# Mutations in a nanobody modelled against fungal guanylate kinase

A lysine at the end of a glycine-rich loop was the most distinctive residue of the site on the target, a fungal guanylate kinase. This loop, the P-loop, normally cradles the phosphates of ATP. The binder was a 125-residue nanobody. All structures, and all gains or losses in binding, were computed rather than measured.

Target sequence: MGMTTVSEFSRPLVMSGPSGTGKSTLLKRLFEEFPDKFGFSVSHTTRAPRSGEEDGKAYHFVTKEKFEDLIGEKAFLETAKFSSNYYGTSVQAVKDVSQQGRRCILDIELQGVKQIKASHSELGAVYVFVSPPSWSTLASRLTGRGTETDASVKARLEAAYHEIQYAKEKNHDYVIVNDDLDRAYAVFKQLALGEEGVKSDELPPLDDHADYIQIQK

Starting nanobody: EVQLQASGGGFVQPGGSLRLSCAASGYISDDYAIGWFRQAPGKEREFVSAITWSDEILTYYADSVKGRFTISRDNSKNTVYLQMNSLRAEDTATYYCAPLPKKGVIARRFIPLYWGQGTQVTVSS

The predicted pose of the binder on its target:
Amino acid sequence: MGMTTVSEFSRPLVMSGPSGTGKSTLLKRLFEEFPDKFGFSVSHTTRAPRSGEEDGKAYHFVTKEKFEDLIGEKAFLETAKFSSNYYGTSVQAVKDVSQQGRRCILDIELQGVKQIKASHSELGAVYVFVSPPSWSTLASRLTGRGTETDASVKARLEAAYHEIQYAKEKNHDYVIVNDDLDRAYAVFKQLALGEEGVKSDELPPLDDHADYIQIQK
Amino acid sequence: EVQLQASGGGFVQPGGSLRLSCAASGYISDDYAIGWFRQAPGKEREFVSAITWSDEILTYYADSVKGRFTISRDNSKNTVYLQMNSLRAEDTATYYCAPLPKKGVIARRFIPLYWGQGTQVTVSS
Repeated sequence: MGMTTVSEFSRPLVMSGPSGTGKSTLLKRLFEEFPDKFGFSVSHTTRAPRSGEEDGKAYHFVTKEKFEDLIGEKAFLETAKFSSNYYGTSVQAVKDVSQQGRRCILDIELQGVKQIKASHSELGAVYVFVSPPSWSTLASRLTGRGTETDASVKARLEAAYHEIQYAKEKNHDYVIVNDDLDRAYAVFKQLALGEEGVKSDELPPLDDHADYIQIQK
Repeated sequence: EVQLQASGGGFVQPGGSLRLSCAASGYISDDYAIGWFRQAPGKEREFVSAITWSDEILTYYADSVKGRFTISRDNSKNTVYLQMNSLRAEDTATYYCAPLPKKGVIARRFIPLYWGQGTQVTVSS
């Protein structure tokens, strides 16, 4: 503690942003350029492993009873339900990545981000929001695949709206606007490496959502 | 559980092309990628290519196939394709498709969760 670059690099990165904004593309380039410097935490789940799934690869597979025990031990930074199964990000999973000498990356949905910020400020995470340059760009990327149902696209745009509103409330340490992948990656790389003086992008207005979705208040 | 069925193998002359298919039965989560691996006689199974299943499509290629092979997907058919062009004798192998964790693939760890059945590709004069 006390060394600026080393201390900053030890802080987990929490990556947020709507589906379709290019988070995975930025991460792909980061891992390609620096194959040994970063790692993802492995989540716990109560979902049964599928045939051939190994524990510790995609997930740590636990029983519901064990998951509840871990909640009682305050082992999780955040938890979520999907369908009838629980998912959780453990403190130990973050430490496991750091013990390998890598910076931990947490790719977590909005509710998980809120949980970590509310209850785990001691984690010292850096919160990064990857923003589309405009609502029209986001909507185009989500609708341009041609295989999504109207209901599915609507649900994803509604989720994106809530993620963008949370970012407008200045809940993240950095914003990266993915307007040009090379530019966005250059900023992201500096941030991920723990460089000093990295300048956050300004969040675009993103106030034209009504042209694309109807939001329930 | 997801079952993967590889098909489209065959005999082809050097310089020729083949298109492999990997059809999935069942739901493929956004947390996964589908990858192609191959095993030549007397060699270990090696990574060929992978594609993520999430809305943000990422592709990966082994150095030995870059520029010659193209991976793609068709969500409406729940199928991944491997277009193999400019085939060489050393591409002769049994080709397998397999699911991989997306985060592993992003981290460049190409470790399949389990294997599907293979399809034979033979490149010979």

Residues were numbered sequentially along each chain, without an antibody numbering scheme. The lysine was target K23, within the stretch S19 to T25. In the starting model, nanobody CDR2 lay along this stretch, while CDR3 reached target F31 and F40 and the loops carrying E53 and A58. Each variant was made from the working design, the best obtained up to that point, and compared with it.

(1) A107V/Y114N, both in CDR3, greatly reduced predicted binding and was discarded. Nanobody A107 had rested against target F31, and Y114 had only grazed target S51 and G52. The variant could not be placed reliably on the target, so its contacts were unknown. The branched valine may have crowded F31, but the two mutations were not separated.

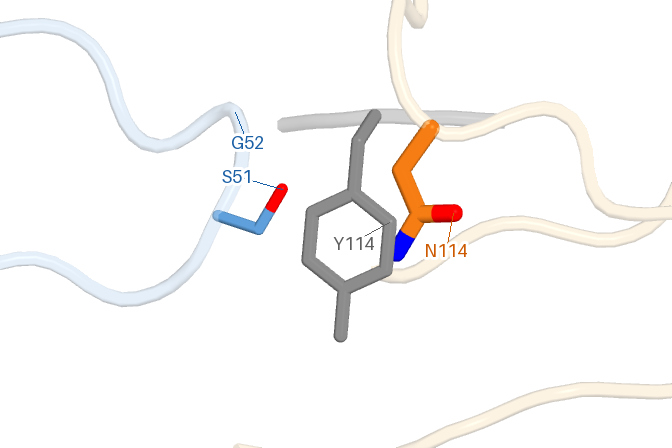
Y114N near target S51 and G52, with the variant laid onto the earlier pose, the old side chain gray, the new one orange and target residues blue. These views use one predicted model apiece and draw its polar contacts as dashes; only those that persist from model to model count as bonds in the text.

(2) L58H in CDR2 was predicted to weaken binding and was not kept. The histidine retained the leucine's contacts with target S24, T25 and K28 and added a hydrogen bond to S24. However, neighbouring nanobody T59 lost its backbone hydrogen bond to K28, suggesting that the rigid ring fitted less comfortably against this helix.

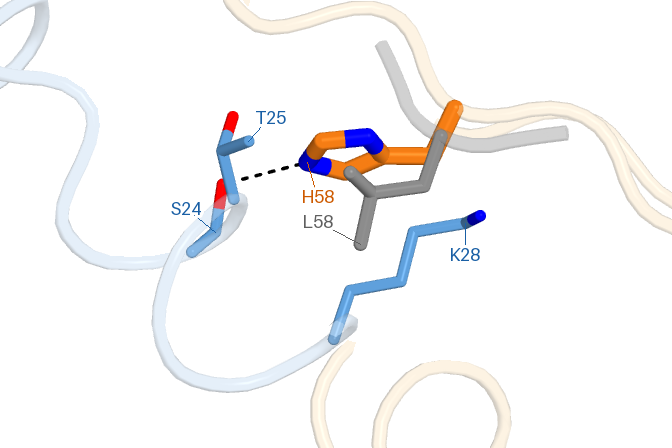
L58H with target S24, T25 and K28.

(3) With E56Y in CDR2, predicted affinity decreased sharply, and the glutamate was retained. It had hydrogen-bonded to the backbone of target K23, S24 and T25 and to the T25 side chain. The tyrosine instead bonded to target R141 and the backbone of G20 and G22. A neutral ring was probably a poor substitute for a carboxylate in a loop whose backbone NH groups suit an anion.

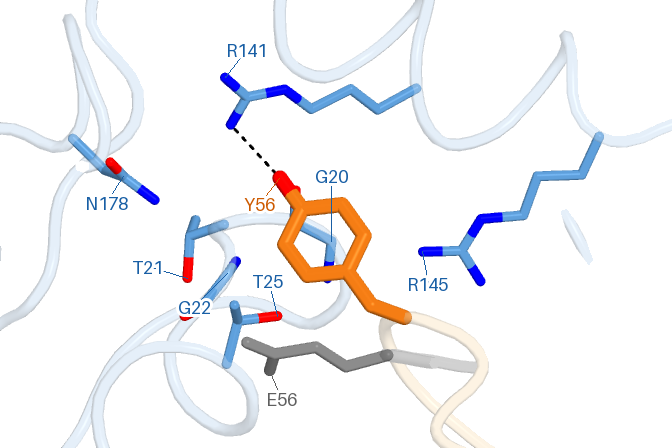
E56Y with target G20, T21, G22, T25 and R141.

(4) E56D improved predicted binding and became the working design. The aspartate gave up the bonds to target T25 and engaged the backbone of G22, K23 and S24, also touching G20. Adjacent nanobody D55 gained contact with target S19 and L142. The shorter side chain apparently held the charge in the P-loop while letting its neighbour settle closer.

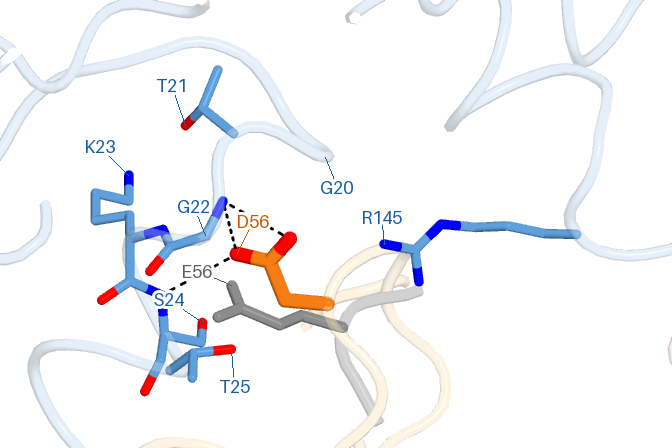
E56D with the target segment from G20 to T25.

(5) D55P/A107N/P112R was predicted to weaken binding severely and was dropped. In CDR2, nanobody D55 had formed a hydrogen bond to target S19 and a salt bridge to R156, neither of which a proline side chain can make. In CDR3, A107 had touched target F31 and F40, whereas P112 had no stable contact. No dependable model of the complex emerged, and the loss could not be assigned to one mutation.

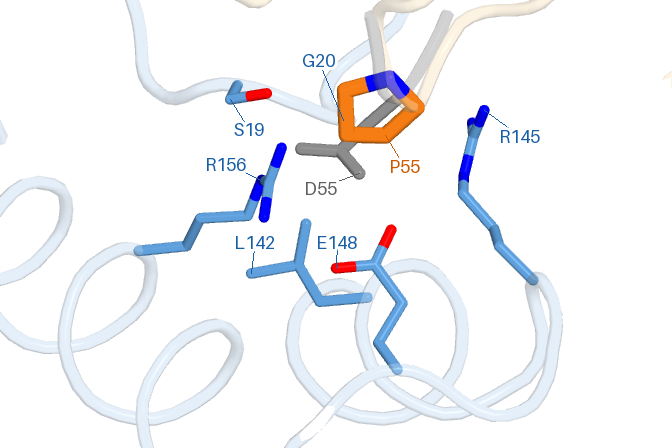
D55P near target S19, L142, R145 and R156, with the variant laid onto the earlier pose.

(6) P101L in CDR3 caused a large decrease in predicted affinity and was set aside. The proline had lain against target A58, and the variant's position on the target was uncertain. So small a contact hardly explained the result. The proline may also have held CDR3 in shape by restricting its backbone.

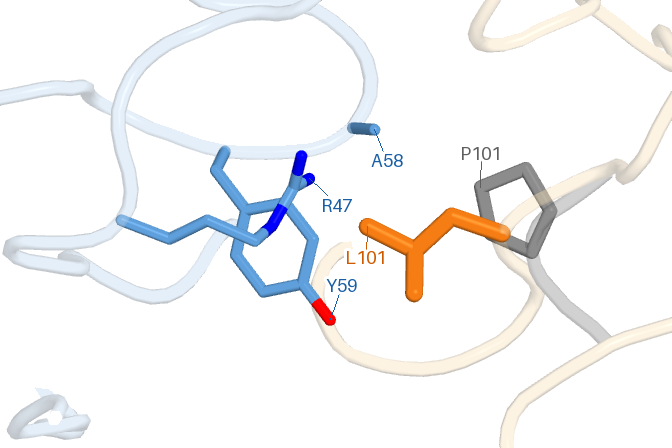
P101L near target R47, A58 and Y59, with the variant laid onto the earlier pose.

(7) For S54Y/R108W, predicted binding was reduced, and the working design stood. Both original residues had been marginal to the interface. In CDR2, Y54 reached target E148 and R156 and made a backbone hydrogen bond to S19, while W108 in CDR3 leaned on target E32. Meanwhile, nanobody D55 exchanged its bond to S19 for one to target S24, and D30 lost a salt bridge to R156. The added bulk may have displaced more useful polar contacts.

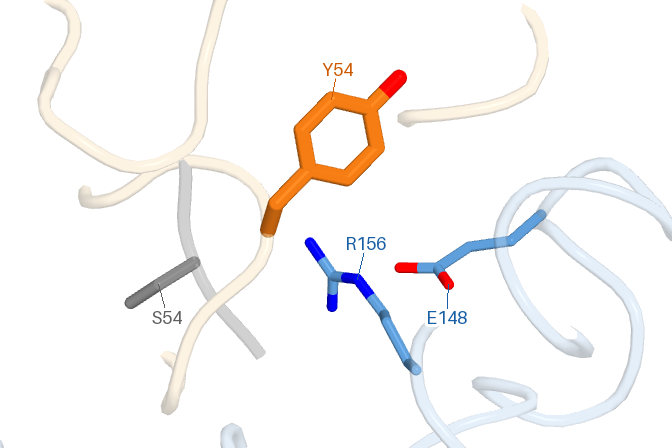
S54Y with target E148 and R156.

(8) D30S/L113Q left predicted binding essentially unchanged and was not adopted. The serine in CDR1 lost the aspartate's salt bridge to target R156, and the glutamine in CDR3 touched target E53 as the leucine had. Unless the two effects cancelled, neither that bridge nor a hydrophobic side chain at position 113 contributed much.

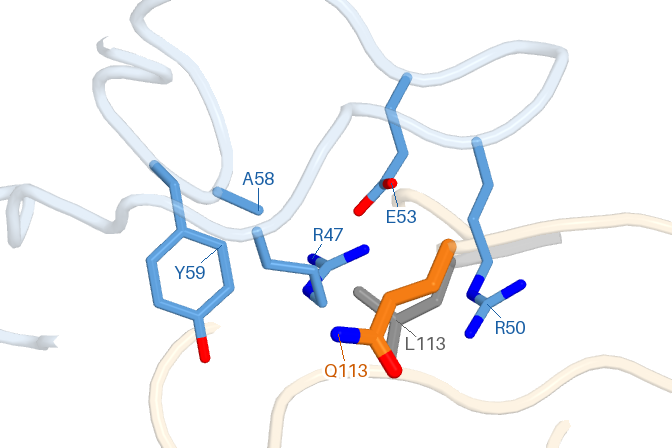
L113Q with target R50, E53, A58 and Y59.

(9) Predicted affinity decreased with D55E/I57V/A107S, which was not carried forward. Nanobody E55 kept only the contact with target L142, losing those with S19, R145 and R156, and adjacent D56 lost its hold on target S24. Position 57 made no stable contact with either side chain, and S107 still touched target F31 and F40. The extra methylene at position 55 was the likeliest cause, although it was not tested alone.

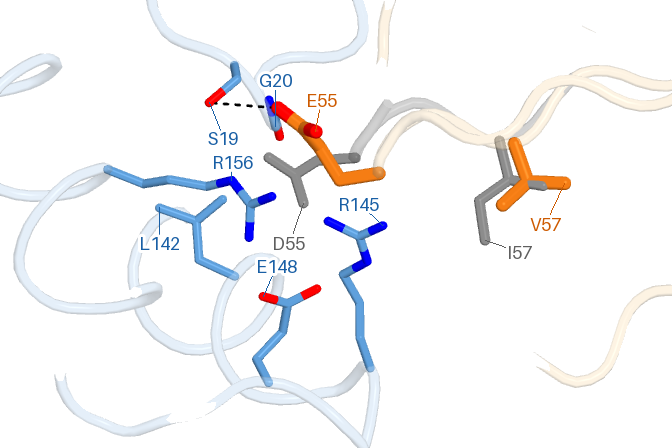
D55E and I57V with target S19, L142, R145 and R156.

(10) T59V in CDR2 made little difference to predicted binding, and the threonine stayed. Its backbone hydrogen bond to target K28 gave way to a faint contact. Valine has nearly the same shape, and neither the hydroxyl nor that bond seemed essential. This also made the loss of the bond an incomplete explanation for L58H.

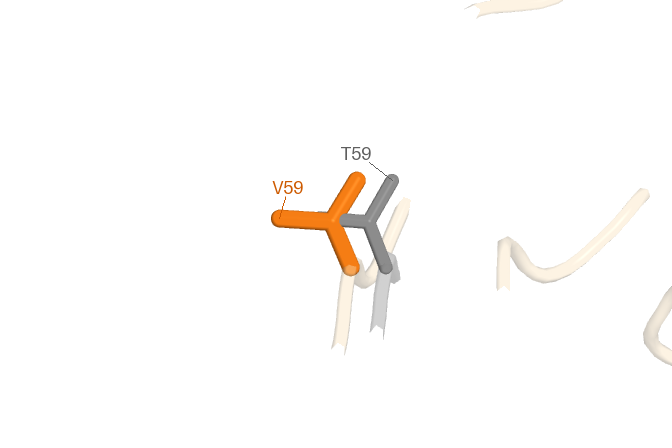
T59V, with no target residue close enough to be drawn.

(11) S54D/I111E was predicted to strengthen binding and became the working design. Nanobody S54 had only brushed target R145, whereas D54 hydrogen-bonded to target S24, and D56 added a bond to the T25 backbone. In CDR3, E111 came just within reach of target K57, where the isoleucine had made no lasting contact. Both acids plausibly suited this basic surface, but their shares of the gain were unresolved.

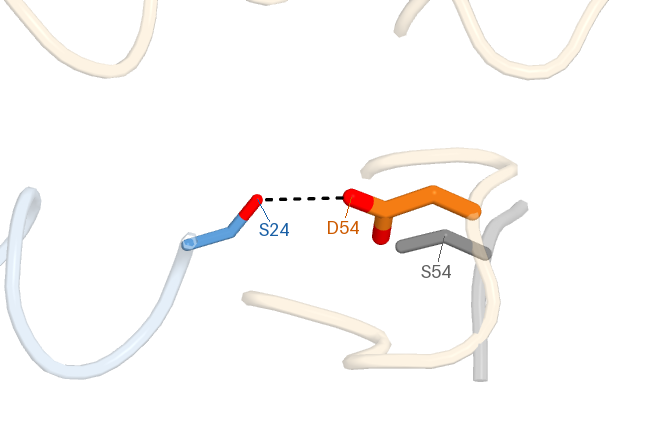
S54D with target S24.

(12) D54E/L58F reduced predicted binding by a wide margin and was discarded. The longer acid lost the hydrogen bond to target S24, while the phenylalanine contacted S24, T25 and K28 as the leucine had. The nanobody shifted on the target, and its D55 lost contact with target S19 and L142. Either enlargement could have pushed CDR2 out of place.

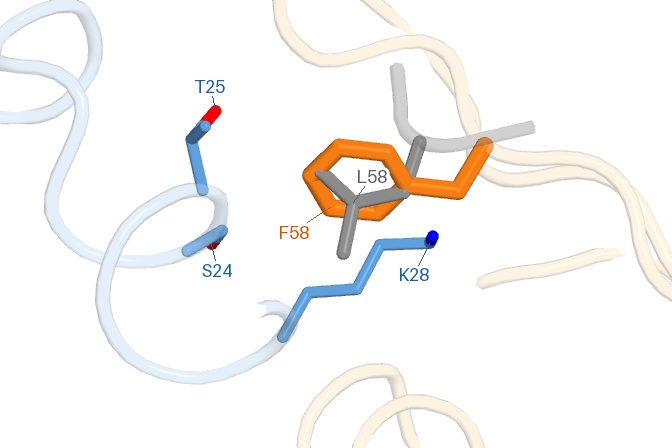
L58F with target S24, T25 and K28.

(13) With D56F/Y114V, predicted affinity fell steeply, and the working design was retained. The phenylalanine lay against target G20, T21, G22 and R141 but made none of the aspartate's hydrogen bonds to the backbone from G22 to T25. Nanobody D55 again lost target S19 and L142, and V114 lost a faint contact with target S51. Together with E56Y, this pointed to removal of the P-loop carboxylate as the main cause.

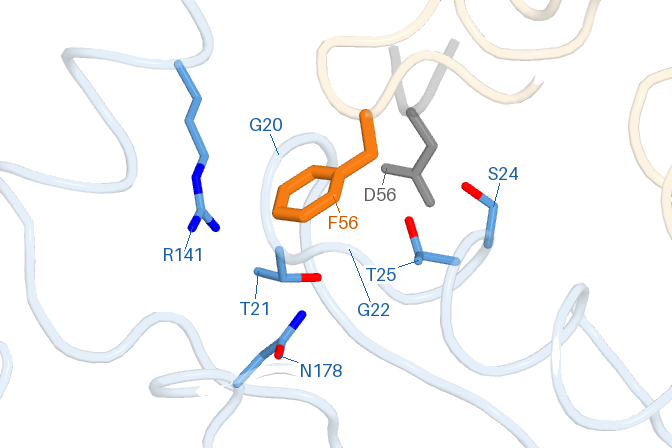
D56F with target G20, T21, G22, S24, T25 and R141.

(14) Y32E/L58T/G104A increased predicted affinity, and all three mutations entered the working design. In CDR1, a weak tyrosine contact with target R50 became a salt bridge. The smaller T58 preserved the contacts with target S24, T25 and K28, although nanobody D56 lost its bond to the T25 backbone. Position 104 in CDR3 remained without a stable contact. The new charge pair was the most visible explanation, but no mutation was isolated.

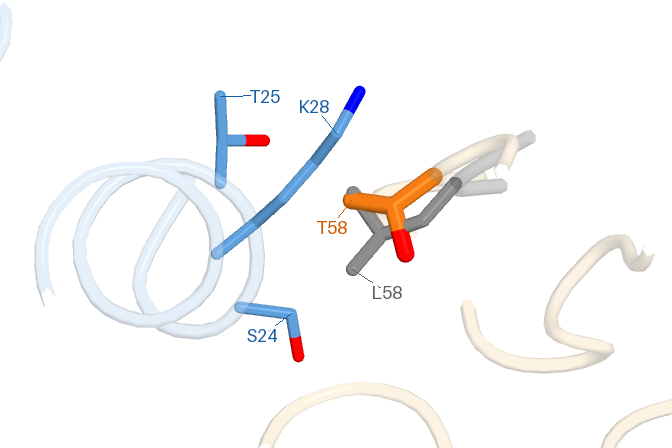
L58T with target S24, T25 and K28.

(15) E32Y/T58L/E111T was predicted to weaken binding and was not kept. Nanobody Y32 touched target F82 in place of the salt bridge to R50, and T111 lost the salt bridge that E111 had by then formed with target K57. L58 contacted the same residues as the threonine. Nanobody D31 and P101 also lost contact with target Y59 and A58, respectively. The result was consistent with a role for the two charge pairs, without distinguishing between them.

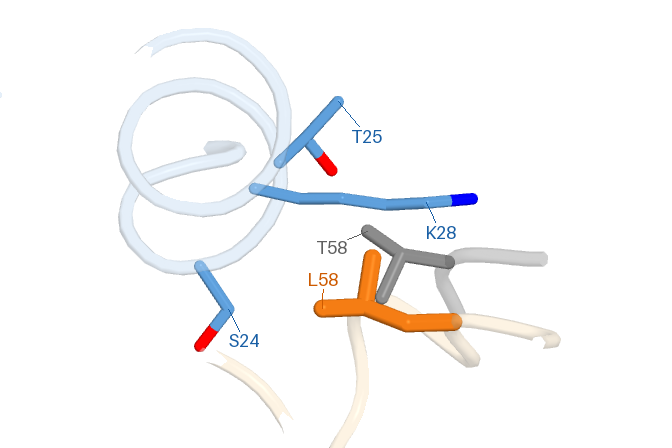
T58L with target S24, T25 and K28.

(16) Predicted binding was reduced by A107F alone, so the alanine remained. The phenylalanine still touched target F31 but left F40 and reached G39 and R102. Although aromatic rings often pair well, this spot appeared to favor a compact nonpolar side chain that could meet both target phenylalanines.

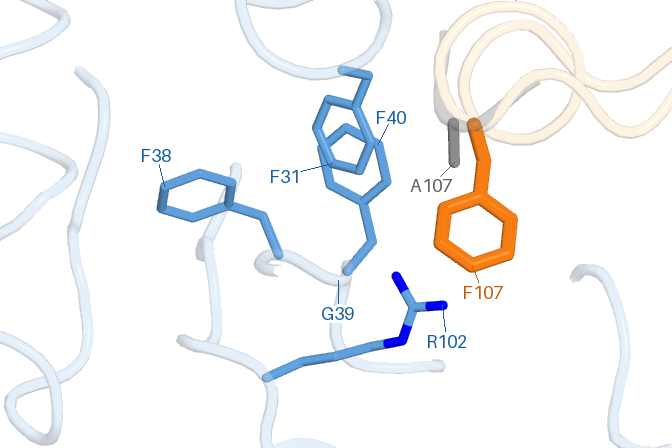
A107F with target F31, G39, F40 and R102.

(17) D31K in CDR1 had no appreciable effect on predicted binding and was not adopted. The aspartate's hydrogen bond to target Y59 was replaced by a slight contact with target E109, and nanobody D55 lost contact with target R145. Tolerance of a charge reversal suggested that position 31 was peripheral.

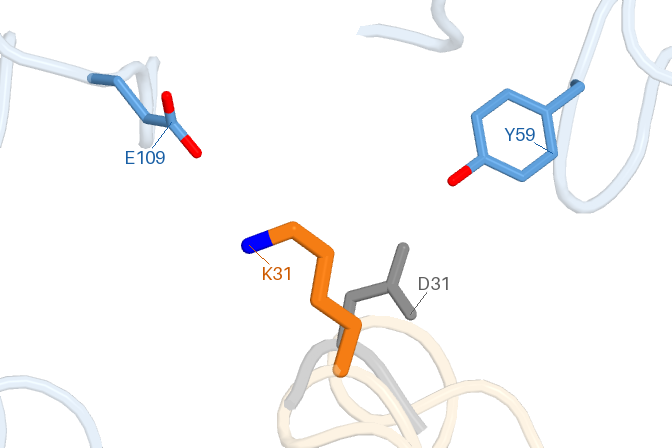
D31K with target Y59 and E109.

The best design overall was variant 14, which carried Y32E/S54D/E56D/L58T/G104A/I111E relative to the start. Its predicted binding was greatly improved over the starting nanobody, and its interface was modelled with confidence.

Final nanobody: EVQLQASGGGFVQPGGSLRLSCAASGYISDDEAIGWFRQAPGKEREFVSAITWDDDITTYYADSVKGRFTISRDNSKNTVYLQMNSLRAEDTATYYCAPLPKKAVIARRFEPLYWGQGTQVTVSS

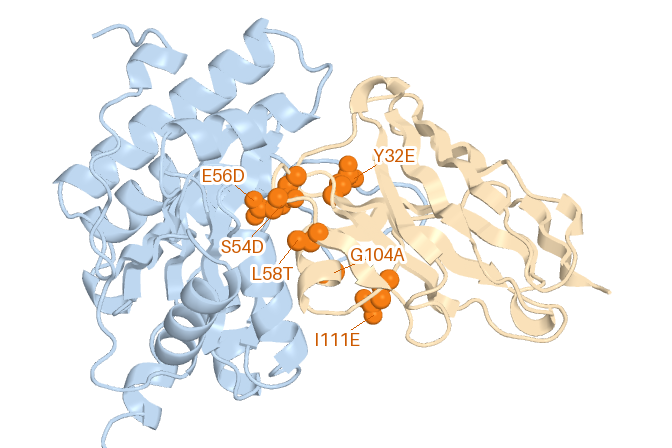
The final complex, with the target pale blue, the nanobody pale orange and side chains that differ from the start as orange spheres.

For this target, the predictions favored short acidic side chains in CDR2 above all. In the final model, nanobody D56 bonded to the target backbone from G20 to S24 and paired with R141. D55 engaged target S19, R145 and R156, and D54 bonded to S24. The preference for aspartate was isolated only at position 56, but variants with glutamate at 54 or 55 also fared worse.

Around this core, the favored design placed acids at nanobody positions 32 and 111, opposite target R50 and K57, and a modest side chain at 58. In CDR3 it kept P101 against target A58, and the nonpolar I106 and A107 against target F31 and F40, although I106 was never varied. Nanobody positions 30, 31, 59 and 113 appeared tolerant. The predictions argued against aromatic rings at positions 56, 58 and 107, against replacing P101 with leucine, and against changes that pulled D55 away from target S19.